The chemical problem at this site is how to grip a strand whose backbone offers hydrogen bonds while the side chains around it are largely hydrophobic. A binder has to satisfy those polar groups and fit the greasy surface beside them at the same time. The target is a DUF4376 domain-containing protein, and the binder is a nanobody. All structures and outcomes here are computed predictions, and none has been checked by experiment.

Target sequence: MSSVIDICNMAIFRIGNGTRIDDLEENSQPARICKQFYESSRDFVLRADCDWGFATAFAQLAEVADNPNPDFQYAYAVPNDCMRVRRIVNPGWPQGAIPAGYECYMPELPRIPFRVVNGSSQRLISTSVSPATLEYTLKVTSPELFDPIFVSALAWYLAGEIAGPLAKDAGIASACYAQYKATVLEAAATALNEGTTQYQRESTFITGRGA

Starting nanobody: QVQLQESGGGLVAAGGSLRLSCAASGNVSRIRTSGWYRQAPGKERELVASIDALGRTNYADSVKGRFTISRDNAKNTVYLAMASLKPEDTAVYYCAAADGFLTEYVARNPSFWDYWGQGTQVTVSS

In silico complex, binder last:
């Protein structure tokens, strides 16, 4: 389990600084700089092109009447706590379309097309299905909930952000951002390999047998 | 892998109270939403209550005001306190958990829950 202070101290260490902080509110330059960049760095990494498992959320979307995108039948409000839209959950095969004993041979369900667009007062998700359930990245701010690889990615990104103010070295910043990118790519690959598909969850419950 | 174990079910007179417990074991740090379902004979399984890692709760209309869901993170245990029990509450009660945050209407869909307990019988005599 990590704390904000632990993440900040990881970032300070990664820029080659031997200083440690005990509190973001302490009167020290490293604490002030970390306080300045921590929340924006956390939010940036949450928005990365990675389906962070610890921040996975599902919500039924609220339809809006004013659909500005003629390519799709429906428009929905983006949830207020959404950091990144992932997919519209496919409702599955029609009931009775799957013969008994054939569940393990089913093809993967197709992805439902959608587009994120700007409405008059809010961002919208346009798509052809109703009702629509969104899988998305939730804004999770509690470090106790972070996966270890997210903590590492955040610490690298934060290190890049603080390297200018604390180390005054663009080369260190560049190296930290490169490590951040490598960490996110590894996290994204791991998330794909560990993923439980919507179909597998539904099959386990409906058929009464776990995978 | 997560395993869920219910306890606390049994026979109780109408108007009585019970407290169900669901102990989680295994890779419990991944759980983001926990809940209780029930299934009466000949009926569909229905959500009774849910609670997520942010402390947000949802209740079925039929139990609102009578049942309370709570979580003890130190024990990895979720509780359902049931009061003012009615014969209609007679069912097998299942503990469930999910790796993701499930909003109110999504939590009502059993297919979004990753882990299930074996169930515990609650019988309310008239």
């Amino acid at each position: 389990m990590s704390s904000v202070i632990d993440i900040c101290n990881m970032a300070i260490f990664r820029i080659g600084n031997g200083t440690r902080i005990d509190d973001l509110e302490e009167n020290s330059q490293p604490a002030r700089i970390c306080k300045q960049f921590y929340e924006s760095s956390r939010d940036f990494v949450l928005r990365a092109d990675c389906d962070w498992g610890f921040a996975t959320a599902f919500a039924q979307l609220a339809e809006v009447a004013d659909n500005p995108n003629p390519d799709f039948q429906y428009a929905y409000a983006v949830p207020n706590d959404c950091m990144r839209v992932r997919r519209i959950v496919n409702p599955g095969w029609p009931q009775g379309a799957i013969p008994a004993g054939y569940e393990c041979y089913m093809p993967e369900l197709p992805r439902i097309p959608f587009r994120v667009v700007n409405g008059s007062s809010q961002r919208l998700i346009s798509t052809s299905v109703s009702p629509a359930t969104l899988e998305y990245t939730l804004k999770v701010t509690s470090p106790e909930l972070f996966d270890p690889i997210f903590v590492s990615a955040l610490a690298w990104y934060l290190a890049g952000e603080i390297a200018g103010p604390l180390a005054k070295d663009a080369g260190i910043a560049s190296a930290c951002y490169a490590q951040y990118k490598a960490t996110v790519l590894e996290a994204a690959a791991t998330a794909l390999n560990e993923g439980t598909t919507q179909y597998q969850r539904e099959s386990t419950f409906i058929t009464g047998r776990g995978a | 892998q997560v395993q869920l174990q219910e306890s606390g079910g049994g026979l109780v007179a109408a108007g009585g109270s019970l407290r169900l417990s669901c102990a989680a074991s295994g890779n419990v740090s991944r759980i983001r939403t926990s809940g209780w379902y029930r299934q009466a004979p000949g009926k569909e399984r229905e959500l009774v209550a849910s609670i997520d890692a942010l402390g947000r709760t949802n209740y079925a209309d039929s139990v609102k005001g009578r049942f309370t869901i709570s979580r003890d993170n130190a024990k990895n245990t979720v509780y359902l306190a049931m009061a003012s029990l009615k014969p209609e509450d007679t069912a097998v009660y299942y503990c469930a958990a999910a790796d993701g945050f499930l909003t109110e209407y999504v939590a009502r869909n059993p297919s979004f829950w990753d882990y299930w307990g074996q169930g515990t019988q609650v019988t309310v005599s008239s």

Numbering runs sequentially along each chain, with no antibody scheme applied. In the starting model, the binder's CDR3 pairs with the target strand through the backbones of F101 and T103, while its L102, Y105, V106 and F112 rest against target residues in and around that strand. CDR1 and CDR2 add contacts nearby.

## Mutant 1: F101Y and S111N

The changes are F101Y and S111N, and the predicted effect is a looser hold on the target than the starting design has. Binder F101 makes backbone hydrogen bonds with target T56 and F58 and packs against target A57, L138 and V140. S111, also in CDR3, has no lasting contact. The mutant cannot be placed reliably on the target, so there are no new contacts to inspect, and neither change can be blamed alone. Both are dropped.

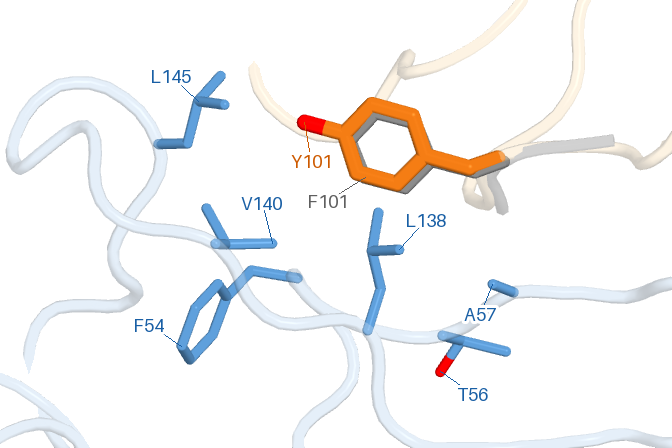
F101Y overlaid on the earlier pose, with the old side chain gray, the new one orange and target residues, including T56, A57, L138 and V140, blue. Throughout, dashed lines are the polar contacts of just the one model drawn; the discussion ignores those that don't recur across predictions.

## Mutant 2: R56M and S111I

With R56M and S111I, predicted binding drops. R56, in the binder's CDR2, forms a salt bridge with target D81 that neutral methionine cannot make, while isoleucine adds hydrophobic bulk at a position with no steady partner. Either could be costly, but the changes come together and the modelled binding mode is uncertain. The starting design stays.

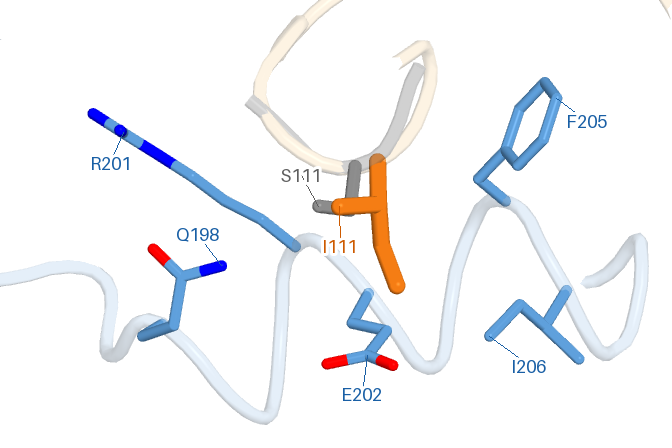
S111I laid onto the earlier pose, near target R201, E202, F205 and I206.

## Mutant 3: L54F and T103I

Applying L54F and T103I yields what is predicted to be a looser binder. L54, in CDR2, only grazes target L138. Binder T103 pairs backbone to backbone with target F58, makes a further hydrogen bond to that residue's backbone, and touches target A59. Isoleucine keeps threonine's branching but lacks its hydroxyl, which may matter beside a strand. With no dependable pose and a new phenylalanine also present, that remains a guess. Neither change is kept.

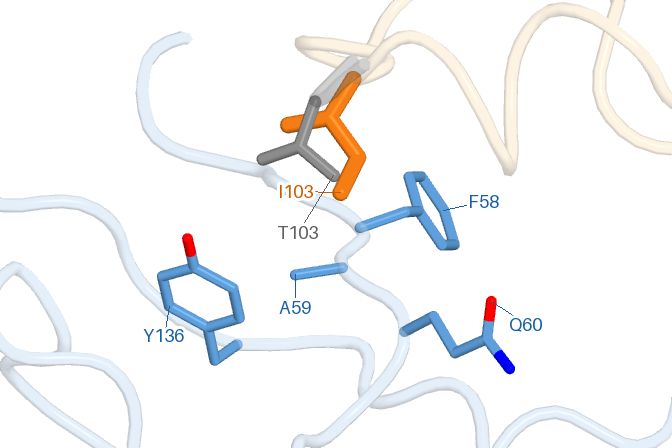
T103I beside target F58, A59, Q60 and Y136.

## Mutant 4: R32M

With R32M, the computed interface is worse than that of the best design so far. R32, in CDR1, hydrogen-bonds to the backbones of target F54 and L145 and also lies against F54. Methionine is long and flexible like arginine but cannot donate those bonds, and perhaps offers too little in return. The model settles on no clear arrangement, and arginine stays.

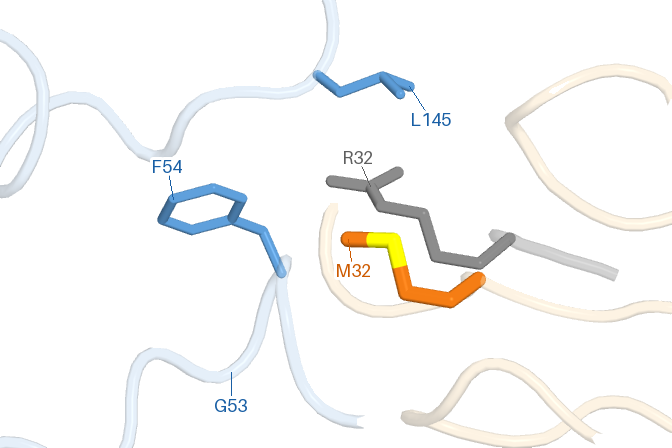
R32M with target G53, F54 and L145.

## Mutant 5: V106H

When V106H is introduced, predicted binding declines. The binder's valine sits in CDR3 against target F58, A59 and Q60. Histidine is larger and more polar, so it plausibly fits this spot less well, though its own contacts cannot be modelled with confidence. The change is discarded.

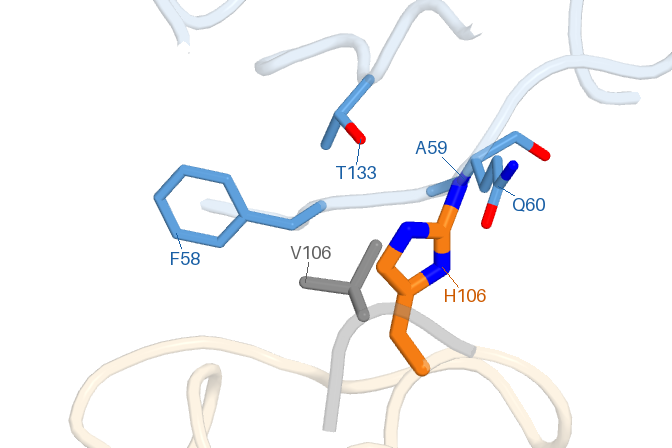
V106H near target F58, A59, Q60 and T133.

## Mutant 6: R32V

If R32V is applied, binding is expected to go down. Valine cannot reproduce the arginine's hydrogen bonds to target F54 and L145, and it may be too short to reach F54 well. No trustworthy pose emerges to test that idea. The starting design is still the best so far.

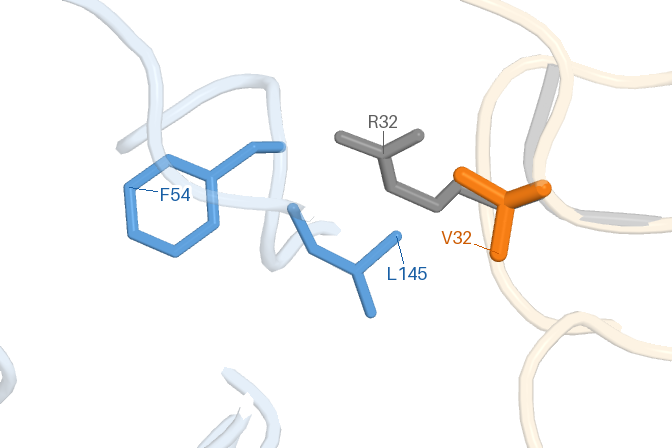
R32V superimposed on the earlier pose, with target F54 and L145.

## Mutant 7: R32L

The change is R32L, and the predicted hold on the target is far tighter. Leucine keeps the packing against target F54 while giving up the backbone hydrogen bonds. The nanobody also shifts, and the salt bridge from binder R56 to target D81 disappears.

Hydrophobicity alone cannot explain this, because methionine and valine both fare worse than arginine. A reasonable inference is that shape decides: leucine reaches farther than valine and is less flexible than methionine, which may let it seat against target F54 in the shifted pose. R32L is carried forward.

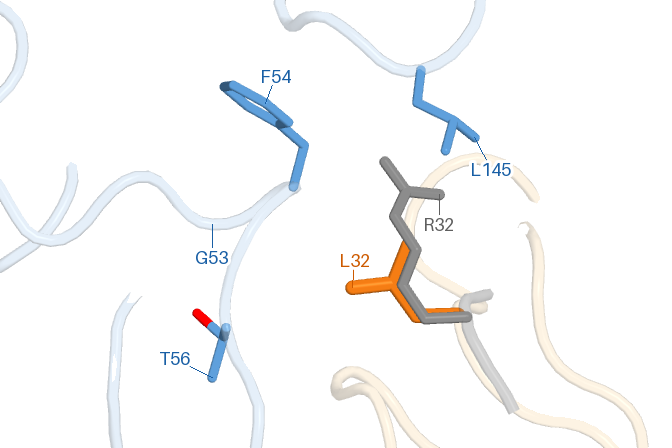
R32L among target G53, F54, T56 and L145.

## Mutant 8: F112V

Given F112V, predicted binding falls sharply from that of the R32L design. The binder's F112, in CDR3, contacts target F58, V89 and T133. Valine probably cannot span that patch and leaves it poorly filled, although the mutant has no well-defined placement to confirm this. Phenylalanine is retained.

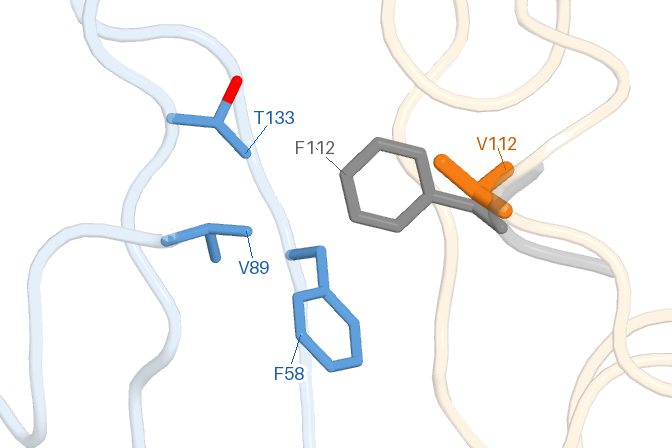
F112V facing target F58, V89 and T133.

## Mutant 9: D114K

D114K yields a binder predicted to be about equivalent to the best design so far. Binder D114, in CDR3, lies near the like charge of target E202, so reversing it looks attractive on paper. The lysine, however, finds no stable partner. Water may screen these charges enough that the original repulsion costs little. The change is not adopted.

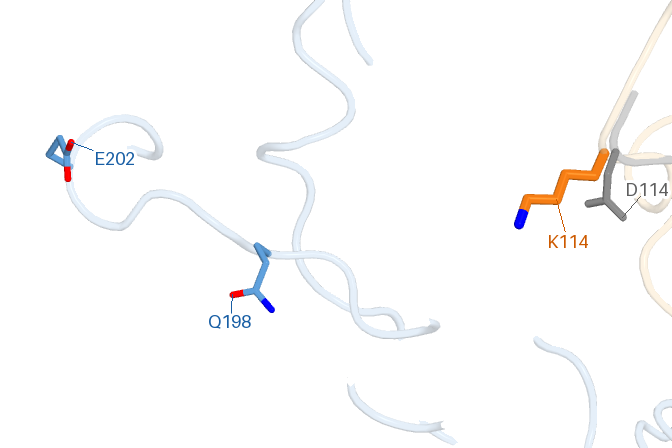
D114K with target Q198 and E202.

## Mutant 10: F101Y and F112M

With F101Y and F112M together, the computed interface is better than that of the R32L design. Binder Y101 keeps the backbone pairing with target T56 and F58 and the packing on A57 and L138, but loses target V140. Binder M112 still reaches target F58 and V89, though no longer T133. Elsewhere, binder A53 loses touch with target L145.

These lost contacts do not explain the gain, and neither change can take the credit alone. Methionine's reach may be why it is accommodated where valine is not. F101Y also appears in mutant 1, with a different partner change and arginine at binder position 32, so a poor result for a pair need not condemn each member. Both changes join R32L.

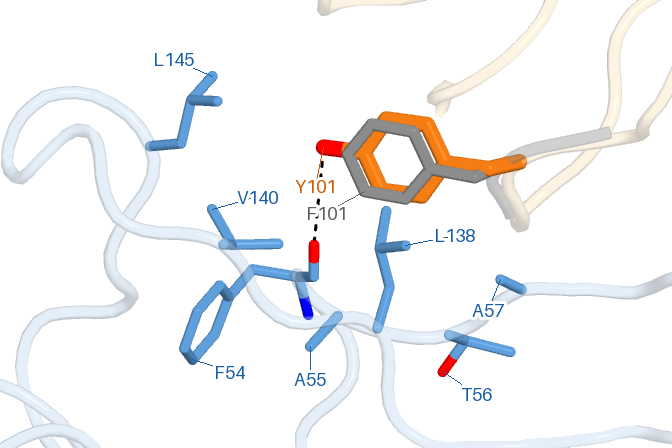
F101Y surrounded by target F54, T56, A57, L138 and V140.

## Mutant 11: Y115F

When Y115F enters the best design so far, predicted binding holds steady. The CDR3 tyrosine only brushes target R201, and phenylalanine makes no persistent contact, so the hydroxyl appears to contribute little. Tyrosine stays.

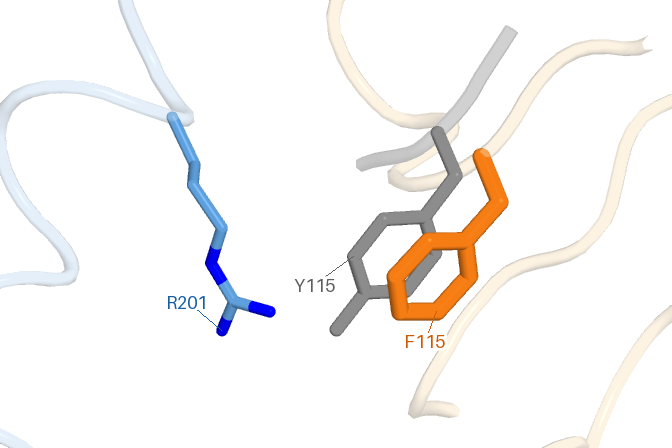
Y115F next to target R201.

## Mutant 12: Y101N

If Y101N is applied, binding is expected to go down steeply. Asparagine preserves the backbone pairing with target T56 and F58 and still touches target A57 and L138. It even adds a hydrogen bond to the backbone of target T56, while binder L54 gains packing against target L138.

The contacts alone would not suggest such a loss. Probably a small polar amide cannot cover this hydrophobic surface as an aromatic ring does, and its new hydrogen bond largely replaces one it could make with water. Y101 is retained.

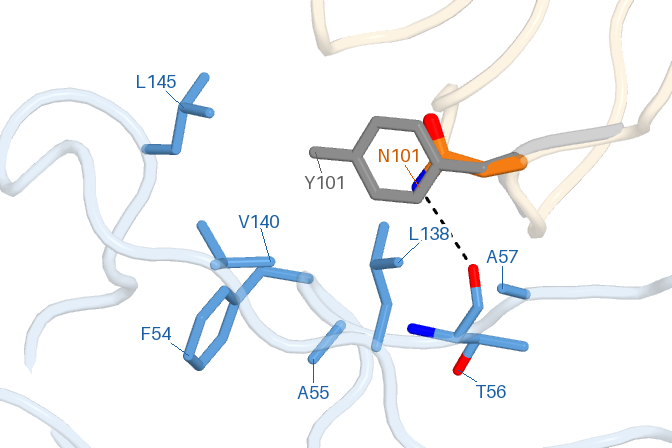
Y101N with target F54, T56, A57, L138 and V140.

## Mutant 13: R30S

The change is R30S, and the modelled hold is neither tighter nor looser. Neither arginine nor serine at this CDR1 position engages the target consistently, which fits the lack of effect despite the lost charge. The best design so far is unchanged.

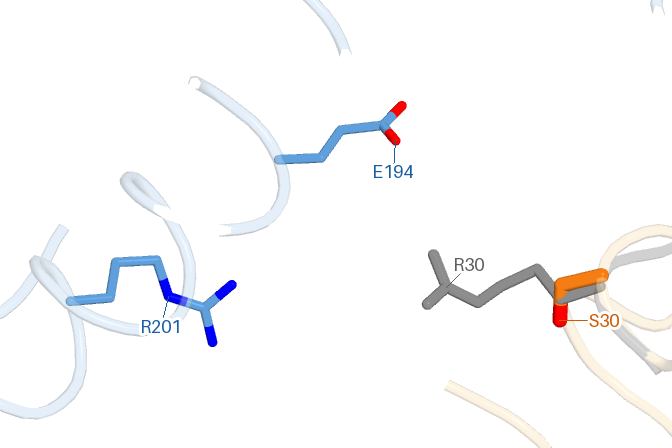
R30S shown with target E194 and R201.

## Mutant 14: T103D

With T103D, predicted binding rises. Aspartate keeps the backbone pairing with target F58 and the contact with target A59, but trades threonine's extra hydrogen bond to the F58 backbone for one to the backbone of target Q60. A carboxylate is a good acceptor for a backbone NH, so it may secure CDR3 farther along the strand. Isoleucine, tried here as part of mutant 3, could make neither side-chain bond. T103D is carried forward.

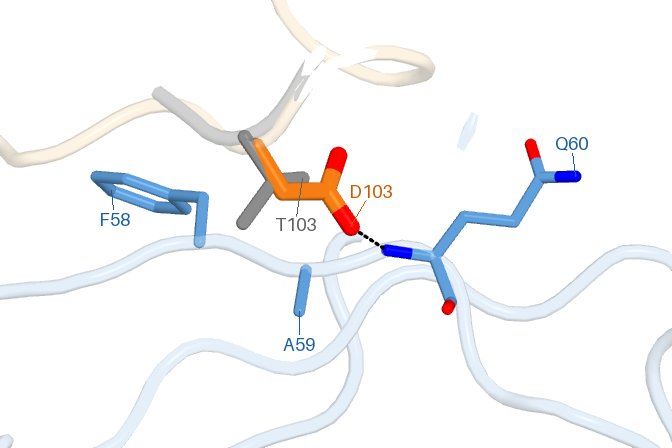
T103D alongside target F58, A59 and Q60.

## Mutant 15: V106P

For V106P, the computed interface is worse than that of the best design so far. Proline keeps valine's contacts with target F58 and A59 but loses Q60, and binder D103 loses its hydrogen bond to that same residue. Binder Y101 gains a hydrogen bond to the backbone of target F54 and packing on target A55, apparently without making up the difference. Proline's constrained backbone may bend the loop away from the Q60 end of the strand. Valine stays.

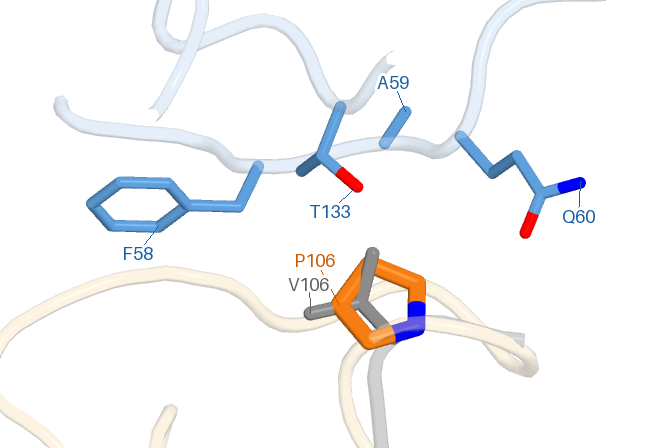
V106P near target F58, A59, Q60 and T133.

## What the predictions favor

The best design overall is mutant 14, carrying R32L, F101Y, T103D and F112M. It is predicted to bind far better than the starting nanobody, and its interface is modelled with confidence.

Final sequence: QVQLQESGGGLVAAGGSLRLSCAASGNVSRILTSGWYRQAPGKERELVASIDALGRTNYADSVKGRFTISRDNAKNTVYLAMASLKPEDTAVYYCAAADGYLDEYVARNPSMWDYWGQGTQVTVSS

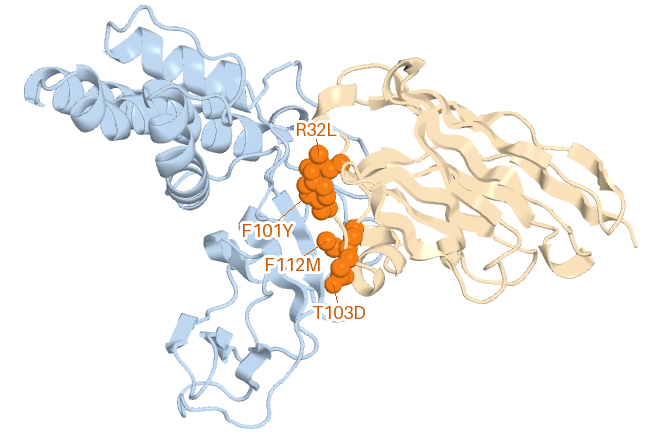
The whole final complex, with the target pale blue, the binder pale orange and the side chains that differ from the start as orange spheres.

The predictions favor a CDR3 that pairs with the backbone of target T56 and F58 through binder positions 101 and 103. Position 101 does best with an aromatic ring over target A57 and L138, and position 103 with an acceptor such as aspartate that reaches the backbone of target Q60. Target F58 is the hydrophobic hub, contacted by binder L102, V106 and M112, while binder Y105 and V106 cover target Q60. Position 106 suits compact valine, position 112 a hydrophobic side chain with reach, and position 32 leucine in particular, against target F54.

They disfavor asparagine at binder position 101, histidine or proline at 106, valine at 112, and methionine or valine at 32. The changes tried at peripheral positions 30, 114 and 115 make little difference, and the starting salt bridge is absent from the best model. For predicted affinity at this site, keep the strand pairing intact and surround it with hydrophobic side chains of closely matching shape.